# Mutating an antibody Fv against a CopG family regulator

The target is a CopG family transcriptional regulator from Bacteroidota, possibly a single domain of it: MEKLRITGILIKDRIKEAGRTQKVLSEYGHIIRSRMGYHEVSEEICSRVGTIVLTLGGKIEEQDKMMQELQNIGGIEVKEMVFEL

The starting binder is an antibody Fv: VH: QVQLVQSGAEVKKPGASVKVSCKASGYTFTEHKLSWVRQAPGQGIEWMGWILPKRGSTNYAQKVQGRVTMTTDRSTSTAYMDLRSLRSDDTAVYYCARIGIIGGDEDDEELVKGVWGQGTTVTVSS VL: DVVMTQSPLSLPVTLGQPASISCRSSQSLLEILFSTGLNWFQQRPGQSPRRLIYKVSNRVSGVPDRFSGSGSGTDFTLKISRVEAEDVGFYYCMQEDFVMYTFGGGTKVEIK

In silico complex, binder last:
């Protein structure tokens, strides 16, 4: 059965953590099928909080490695949903 | 200094393949994506894909997906682009280039400037 | 893949006058904390391209301050405040994100 893996990344109030997140995602760009970015638009938090939503492909081993590298970044939260197709 | 030196011009017939080389020096070859782009006569620039040498991972533009293979030899800091099933509209100057900034050190002026190979003319004619 | 559309395709300008080049993306470009990978390149006749602007509005070191970039979402602009003879050539926008890159079709700037 083919699986659809959707990954959400919350970047909590740190411009530095956005850079680390982008570096990891850039190294795994070959397994990212789609990507969308979002951040809250308010003066208080608009530069600090962001959300990225991905759909993944490629080898499961590589997907797991990317998730592990993301989970090692302090100041972000990573969640996933898996659907059977 | 940072430099990308490409192999020489090629003349090919439709249906053949071409393999262009790109030797890098002056930077850490394994740590940066290297792109291949092409420019047909009188046309704009077209990105073909990138390779990240430390992982051997690639991502190809949809237009060339299935016909292109990008590889590296890390021991010689050399990248290769192999384009198969050539057609006349593949006639172009092919460049290797380190042009991506996202995910890198933006305070590094050399990264931000980027670097381009000298270009390799590939002519596909019957 | 993201498609980038430039206008105009050809831009004849008078020396010393302003010039403006537009680039539009087929979808809103990925933005993380106001960081968008939109670049502008200049290709002078017979030369390899060089980067002028990165991340929408940041000028590369050594690029004259008459060049400026702006925009967000799907619409981006390169402006030359006072065109000089050395500005003749082709200009390309390029989007990048952590997945792929796309160049616009190019704009030819020439002195009329």
């Amino acid at each position: 059965m083919e699986k659809l893996r959707i990954t959400g990344i919350l970047i909590k109030d740190r411009i530095k953590e956005a850079g680390r997140t982008q570096k990891v995602l850039s190294e795994y760009g070959h397994i990212i099928r789609s990507r969308m970015g979002y951040h809250e638009v308010s003066e208080e938090i608009c530069s600090r909080v962001g959300t990225i939503v991905l759909t993944l492909g490629g080898k499961i081993e590589e997907q797991d490695k990317m998730m592990q590298e993301l989970q090692n970044i302090g100041g972000i939260e990573v969640k996933e949903m898996v659907f059977e197709l | 200094q940072v430099q990308l030196v490409q192999s020489g011009a090629e003349v090919k017939k439709p249906g053949a393949s071409v393999k262009v080389s790109c030797k890098a020096s002056g930077y850490t070859f394994t740590e940066h994506k290297l792109s291949w782009v092409r420019q047909a006569p009188g046309q704009g620039i077209e990105w073909m894909g990138w390779i990240l040498p430390k992982r051997g991972s690639t991502n190809y533009a949809q237009k060339v997906q299935g016909r292109v293979t990008m590889t590296t030899d890390r021991s010689t800091s050399t990248a290769y682009m192999d384009l198969r099933s050539l057609r006349s509209d593949d006639t172009a100057v092919y460049y290797c280039a380190r042009i991506g900034i996202i995910g890198g050190d933006e305070d590094d002026e050399e990264l931000v400037k980027g670097v381009w190979g000298q270009g390799t003319t590939v002519t596909v004619s019957s | 893949d993201v498609v980038m559309t430039q206008s105009p395709l050809s831009l004849p300008v008078t020396l010393g006058q302003p010039a403006s080049i537009s680039c539009r993306s087929s979808q809103s470009l990925l933005e993380i904390l106001f960081s968008t990978g939109l670049n502008w390149f200049q290709q002078r006749p017979g030369q390899s391209p060089r980067r002028l602007i990165y991340k929408v509005s940041n000028r590369v070191s050594g690029v004259p301050d008459r060049f400026s970039g702006s925009g967000s979402g799907t619409d981006f602009t390169l402006k030359i405040s006072r065109v000089e003879a050395e500005d003749v050539g082709f200009y390309y926008c390029m989007q990048e994100d952590f997945v792929m890159y796309t160049f616009g079709g190019g704009t030819k700037v020439e002195i009329k």

Binder residues are marked HC (heavy chain) or LC (light chain), and unmarked residues belong to the target. Numbering runs sequentially along each chain, not by an antibody scheme. All structures and binding outcomes here are computed predictions rather than measurements.

The site spans a helix and neighboring strands. Around the helix end, HC Lys33 hydrogen-bonds to Ser26, HC Trp50 covers Gly29 and His30, and Glu27 meets both HC Leu52 and HC Lys54. The light chain reaches the strands, where LC Asp97, LC Phe98 and LC Val99 gather around Arg35.

Each round mutates the working design, the best one so far.

## Round 1: HC Arg55Leu

Summary for HC Arg55Leu: a neutral change in predicted binding. Arginine hydrogen-bonds to Tyr28 and lies against it, whereas leucine, whose side chain cannot hydrogen-bond, rests on Glu27. The Tyr28 contacts therefore seem dispensable, but the mutation is not kept.

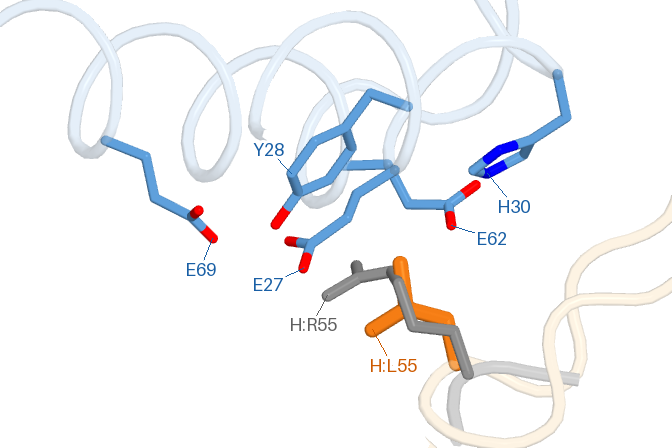
HC Arg55Leu, with the old side chain gray, the new one orange, and target residues including Glu27, Tyr28 and His30 blue. Throughout, dashed lines are the polar contacts of just the one model drawn; the text counts only contacts that most of the models share.

## Round 2: LC Leu33Ile

Judged against the working design, the LC Leu33Ile variant's predicted hold on the target is far looser. Leucine, in CDR-L1, touches Ala18; with isoleucine, the binder cannot be placed reliably. Branching next to the backbone may be awkward in this particular setting, though no contact establishes that. Leucine stays.

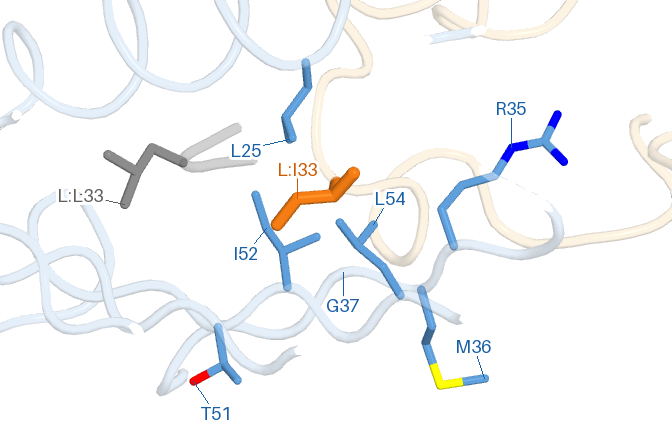
LC Leu33Ile laid onto the earlier pose, with Leu25, Arg35 and Ile52.

## Round 3: HC Thr58Ala and LC Leu30Val

The variant with HC Thr58Ala and LC Leu30Val is predicted to bind about as well as the working design. HC position 58 only grazes His30 either way. The shorter valine trades Arg35 and Met36 for Gly37, while HC Asn59 picks up His30 and LC Leu33 picks up Ile11. Gains and losses appear to cancel, and neither mutation is kept.

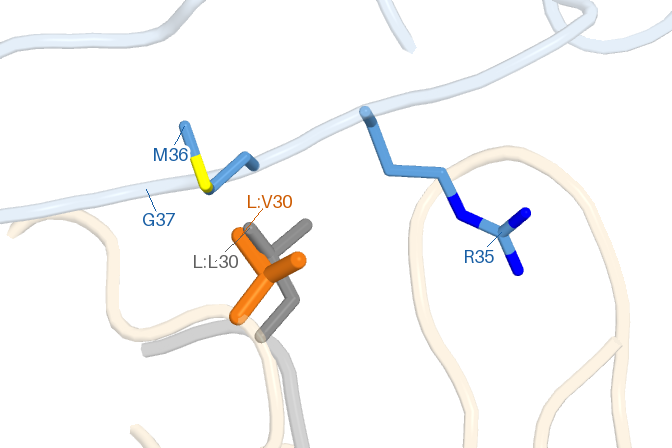
LC Leu30Val beside Arg35, Met36 and Gly37.

## Round 4: HC Ser57Ala and LC Phe98Asp

The variant with HC Ser57Ala and LC Phe98Asp is set against the working design, and its modelled binding is far inferior. No dependable pose emerges. Beforehand, HC Ser57 touches His30, and LC Phe98 in CDR-L3 sits among the target's Leu25, Ser26, Ile32, Arg35 and Leu54. Putting a charge into this largely hydrophobic patch is the likelier cause, although the pairing prevents proof. Both mutations are dropped.

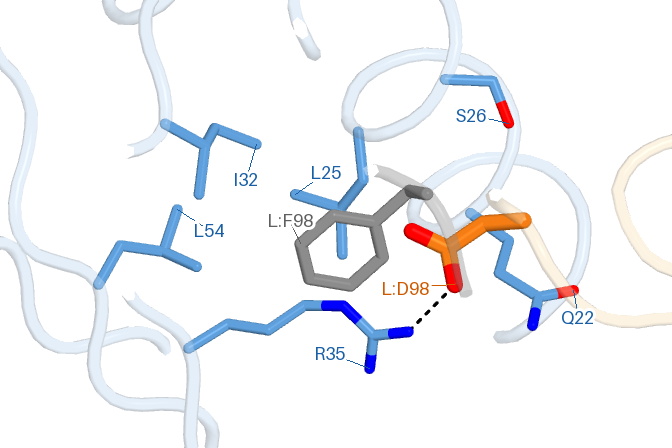
LC Phe98Asp with the target's Leu25, Ile32, Arg35 and Leu54.

## Round 5: HC Glu110Asp and LC Leu33Gly

Summary for HC Glu110Asp with LC Leu33Gly: a predicted neutral change. Neither acid at HC position 110 steadily contacts the target. Glycine gives up Ala18, and the binder shifts so that the backbones of LC Gly33 and LC Leu30 hydrogen-bond to His39. These bonds may offset lost packing, including HC Trp50 on His30 and LC Ile32 on Ile52. The working design stands.

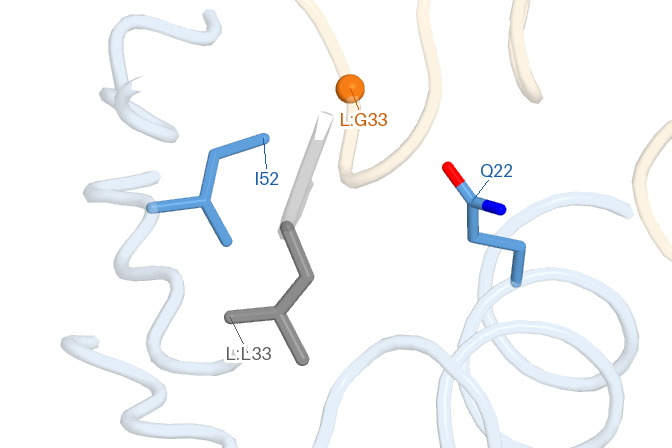
LC Leu33Gly with Gln22 and Ile52, the old binder laid onto the new pose.

## Round 6: HC Gly103Leu and LC Ile32Glu

With HC Gly103Leu and LC Ile32Glu, the computed hold is far looser than the working design's. The variant has no trustworthy pose. HC Gly103, in CDR-H3, skims Gln22, Lys23 and Ser26, where leucine might not fit. LC Ile32 leans on Ile52, a poor partner for a carboxylate. Either mutation could be responsible, and both are discarded.

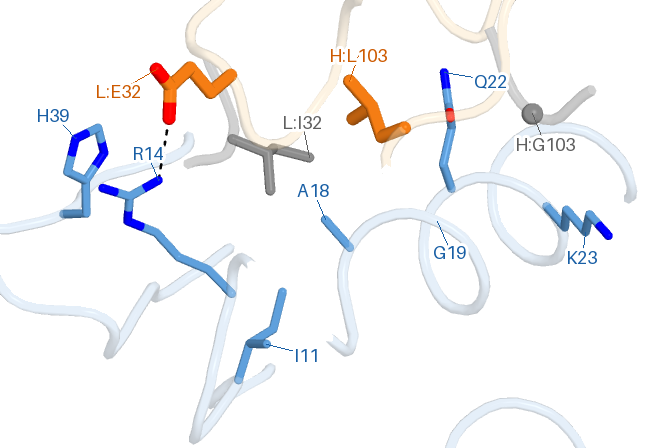
LC Ile32Glu and HC Gly103Leu with Ile11, Arg14, Gln22, Lys23 and His39.

## Round 7: HC Ser57Gly and LC Leu33Phe

The variant with HC Ser57Gly and LC Leu33Phe is predicted to bind the target better. Where leucine meets Ala18, the broader phenylalanine ring also reaches Ile11, Thr21, Gln22, Leu25 and Ile52, bridging helix and strands.

Glycine mostly releases His30, which HC Arg55 now contacts. New hydrogen bonds join HC Asn59 to the Gly29 backbone and the HC Ile102 backbone to Ser26. Burial of the ring plausibly helps, but so may this heavy-chain adjustment. Both mutations enter the working design.

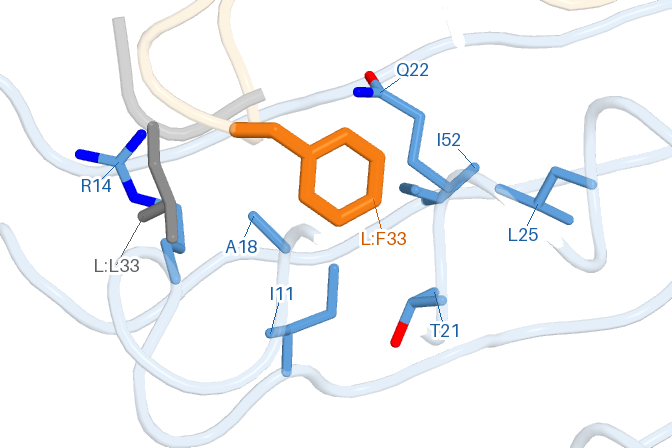
LC Leu33Phe among Ile11, Ala18, Thr21, Gln22, Leu25 and Ile52.

## Round 8: HC Arg55His

Set against the new working design, HC Arg55His shows superior predicted binding. Arginine now forms a salt bridge with Glu27 and contacts Tyr28 and His30, but it also lies near the positive Lys65. Histidine stays against His30 and hydrogen-bonds to the Glu27 backbone, while HC Ile102 loses its packing against Gln22.

A mostly neutral ring may ease repulsion while still offering a hydrogen bond, which leucine in round 1 cannot. The mutation is kept.

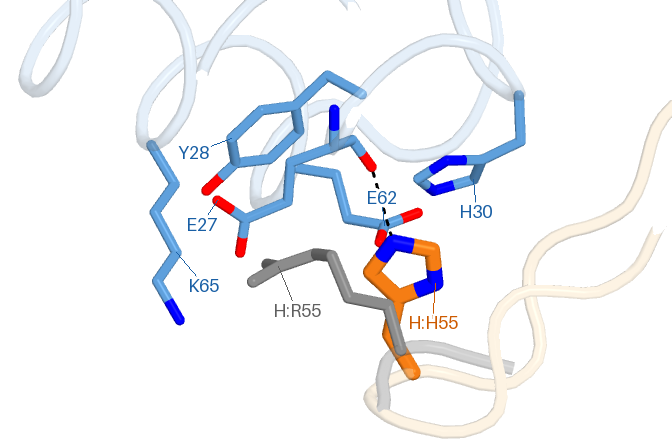
HC Arg55His with Glu27, Tyr28, His30 and Lys65.

## Round 9: HC Leu52Pro and HC Thr58Ile

Summary for HC Leu52Pro with HC Thr58Ile: a predicted setback. Proline still touches Glu27, and isoleucine still only brushes His30. HC residues 53 to 55 gain contacts with Glu27, but HC Trp50 leaves Gly29 and His30, and HC Lys33 loses its bond to the Ser26 backbone. Proline's rigid backbone may reshape CDR-H2, though its effect is not isolated. Neither mutation is kept.

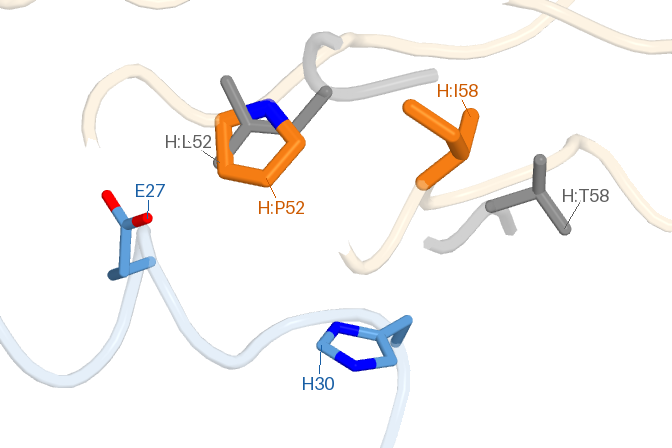
HC Leu52Pro and HC Thr58Ile with Glu27 and His30.

## Round 10: HC Leu52Ile and LC Asp97Gly

Judged against the working design, the variant with HC Leu52Ile and LC Asp97Gly has a far looser modelled hold. Its position on the target is uncertain. Glycine cannot replace the salt bridge from LC Asp97 to Arg35, and isoleucine alters the shape that rests on Glu27. Either change could matter, so the cause stays open. Both are dropped.

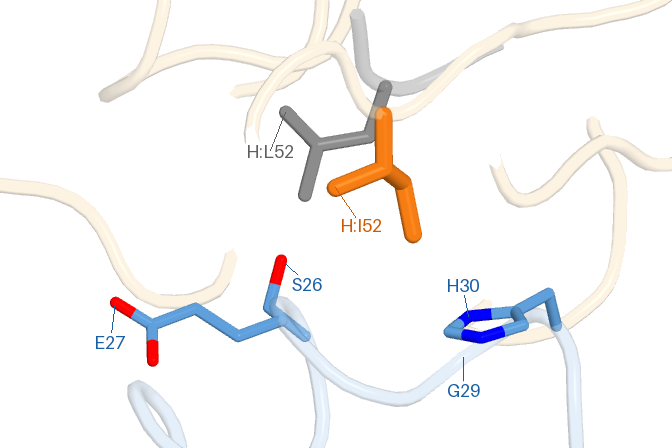
HC Leu52Ile with Ser26, Glu27, Gly29 and His30.

## Round 11: HC Gly103Pro and LC Phe33Ile

The variant with HC Gly103Pro and LC Phe33Ile is expected to bind about as well as the working design. Isoleucine keeps none of the ring's steady contacts, but the pose shifts: proline settles against Gly19, Gln22 and Lys23, and LC Phe34 reaches Ile52. Such compensation may explain why isoleucine is tolerated here, unlike in round 2. The working design is unchanged.

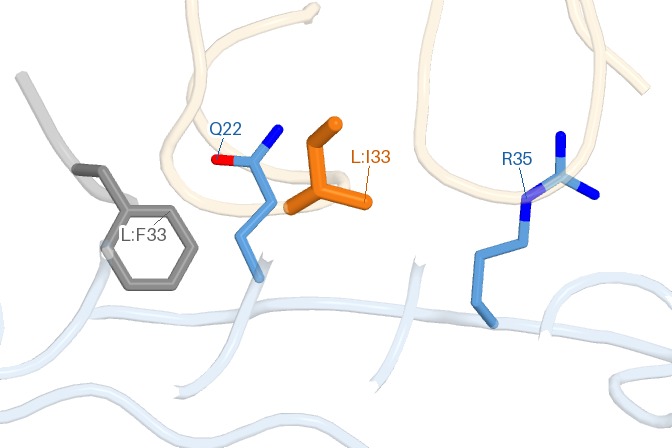
LC Phe33Ile with Gln22 and Arg35, the old binder laid onto the new pose.

## Round 12: HC Leu52Ser and HC Lys54Arg

The variant with HC Leu52Ser and HC Lys54Arg is set against the working design, and its computed binding is far inferior. The small, polar serine loses leucine's contact with Glu27, while arginine preserves the salt bridge to Glu27 and adds packing. Suspicion falls on serine, although these contacts hardly explain so large a drop. Neither mutation is kept.

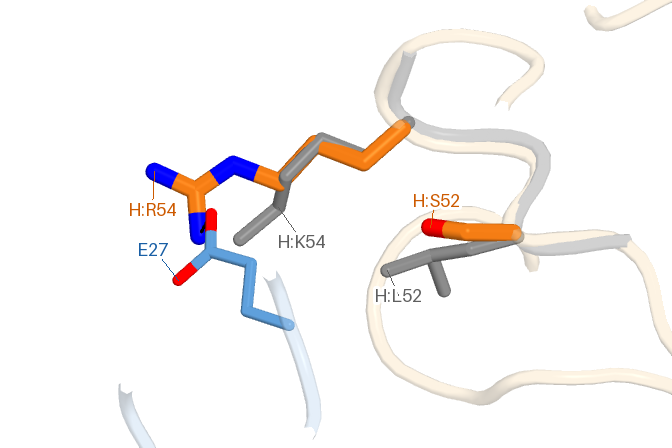
HC Leu52Ser and HC Lys54Arg beside Glu27.

## Round 13: HC Glu110Asp

Summary for HC Glu110Asp alone: a neutral change in the prediction. This CDR-H3 residue keeps its charge and has no lasting target contact at either length, so it probably contributes little directly. Glutamate stays.

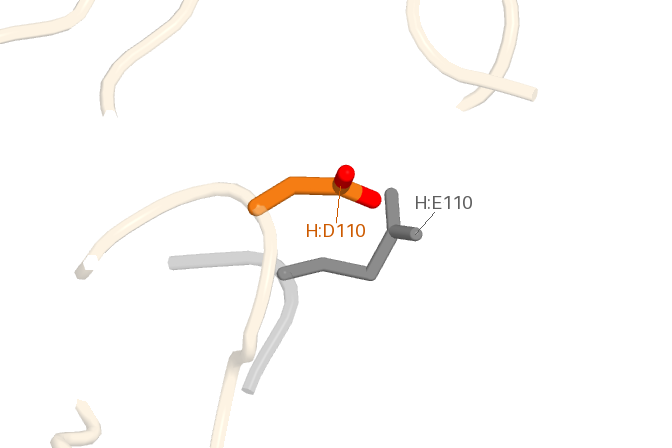
HC Glu110Asp, with no target residue near enough to draw.

## Round 14: LC Leu30Met and LC Phe98Trp

With LC Leu30Met and LC Phe98Trp, the predicted hold is firmer than the working design's. Leucine by now only grazes Met36 and Gly37, whereas the longer, flexible methionine lies along both and Arg35.

Tryptophan retains Leu25, Ser26 and Arg35, exchanges the target's Ile32 and Leu54 for Ile52, and hydrogen-bonds to Gln22. An aromatic ring with a hydrogen-bond donor seems suited to this polar-edged hydrophobic patch. The contributions cannot be separated, and both mutations are carried forward.

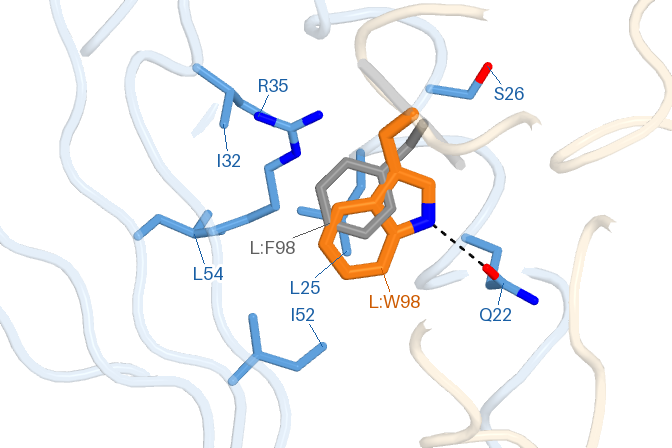
LC Phe98Trp among Gln22, Leu25, Ser26, Arg35 and Ile52.

## Round 15: HC Gly57Ser and LC Phe33Gly

The variant with HC Gly57Ser and LC Phe33Gly is predicted to bind the target worse. Serine regains His30, but glycine forfeits the ring's contacts. The binder shifts, and HC His55 and HC Asn59 lose their hydrogen bonds to the target backbone. LC Phe34 moves onto Ile11 and Gln22, and LC Glu31 pairs backbones with Gly37, apparently without making up the loss. Both mutations are dropped.

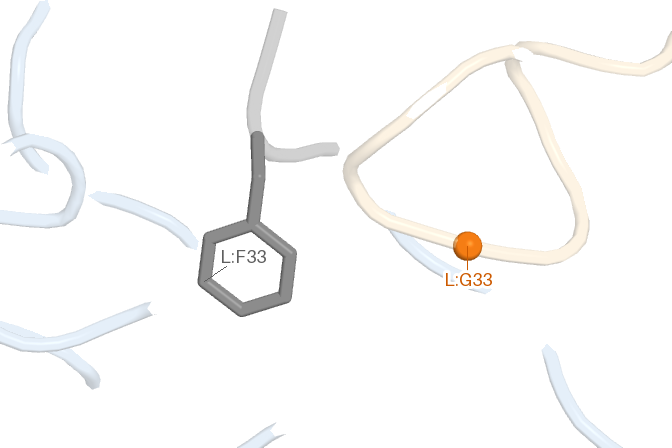
LC Phe33Gly, with the old binder laid onto the new pose.

## The final design

The best design carries HC Arg55His, HC Ser57Gly, LC Leu30Met, LC Leu33Phe and LC Phe98Trp: VH: QVQLVQSGAEVKKPGASVKVSCKASGYTFTEHKLSWVRQAPGQGIEWMGWILPKHGGTNYAQKVQGRVTMTTDRSTSTAYMDLRSLRSDDTAVYYCARIGIIGGDEDDEELVKGVWGQGTTVTVSS VL: DVVMTQSPLSLPVTLGQPASISCRSSQSLMEIFFSTGLNWFQQRPGQSPRRLIYKVSNRVSGVPDRFSGSGSGTDFTLKISRVEAEDVGFYYCMQEDWVMYTFGGGTKVEIK

It is predicted to bind far better than the starting design, and its interface is modelled with confidence.

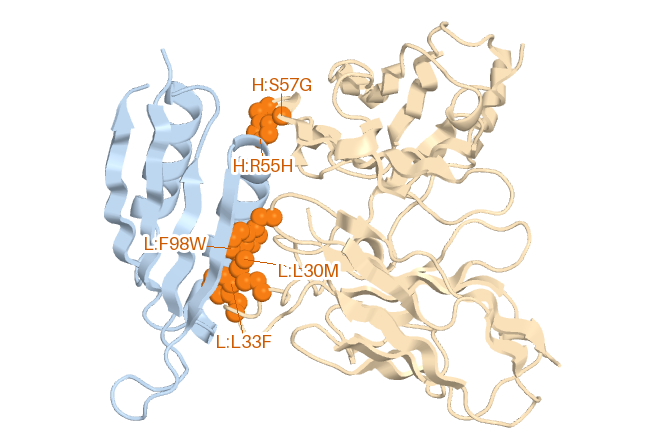
The final complex, with the target pale blue, the binder pale orange and the mutated side chains as orange spheres.

## What this target wants

The predictions favor aromatic side chains between helix and strands: LC Phe33 against Ile11, Ala18 and Ile52, and LC Trp98 against Leu25 with a hydrogen bond to Gln22. Nonpolar LC Met30 and LC Ile32 cover the strands, while acidic LC Asp97 pairs with Arg35.

At the helix end, they favor HC Leu52, a positive HC Lys54 and a compact, hydrogen-bonding HC His55 around Glu27. HC Trp50 covers Gly29 and His30 with the small HC Gly57 nearby, while HC Lys33 and HC Asn59 hydrogen-bond to the target backbone.

The predictions argue against acids at LC positions 32 and 98, removing LC Asp97 and replacing HC Leu52. These warnings, like most of the gains, rest on paired mutations and remain inferences. Isoleucine or glycine at LC position 33 is also risky, being tolerated only in variants where a shifted pose supplies other contacts.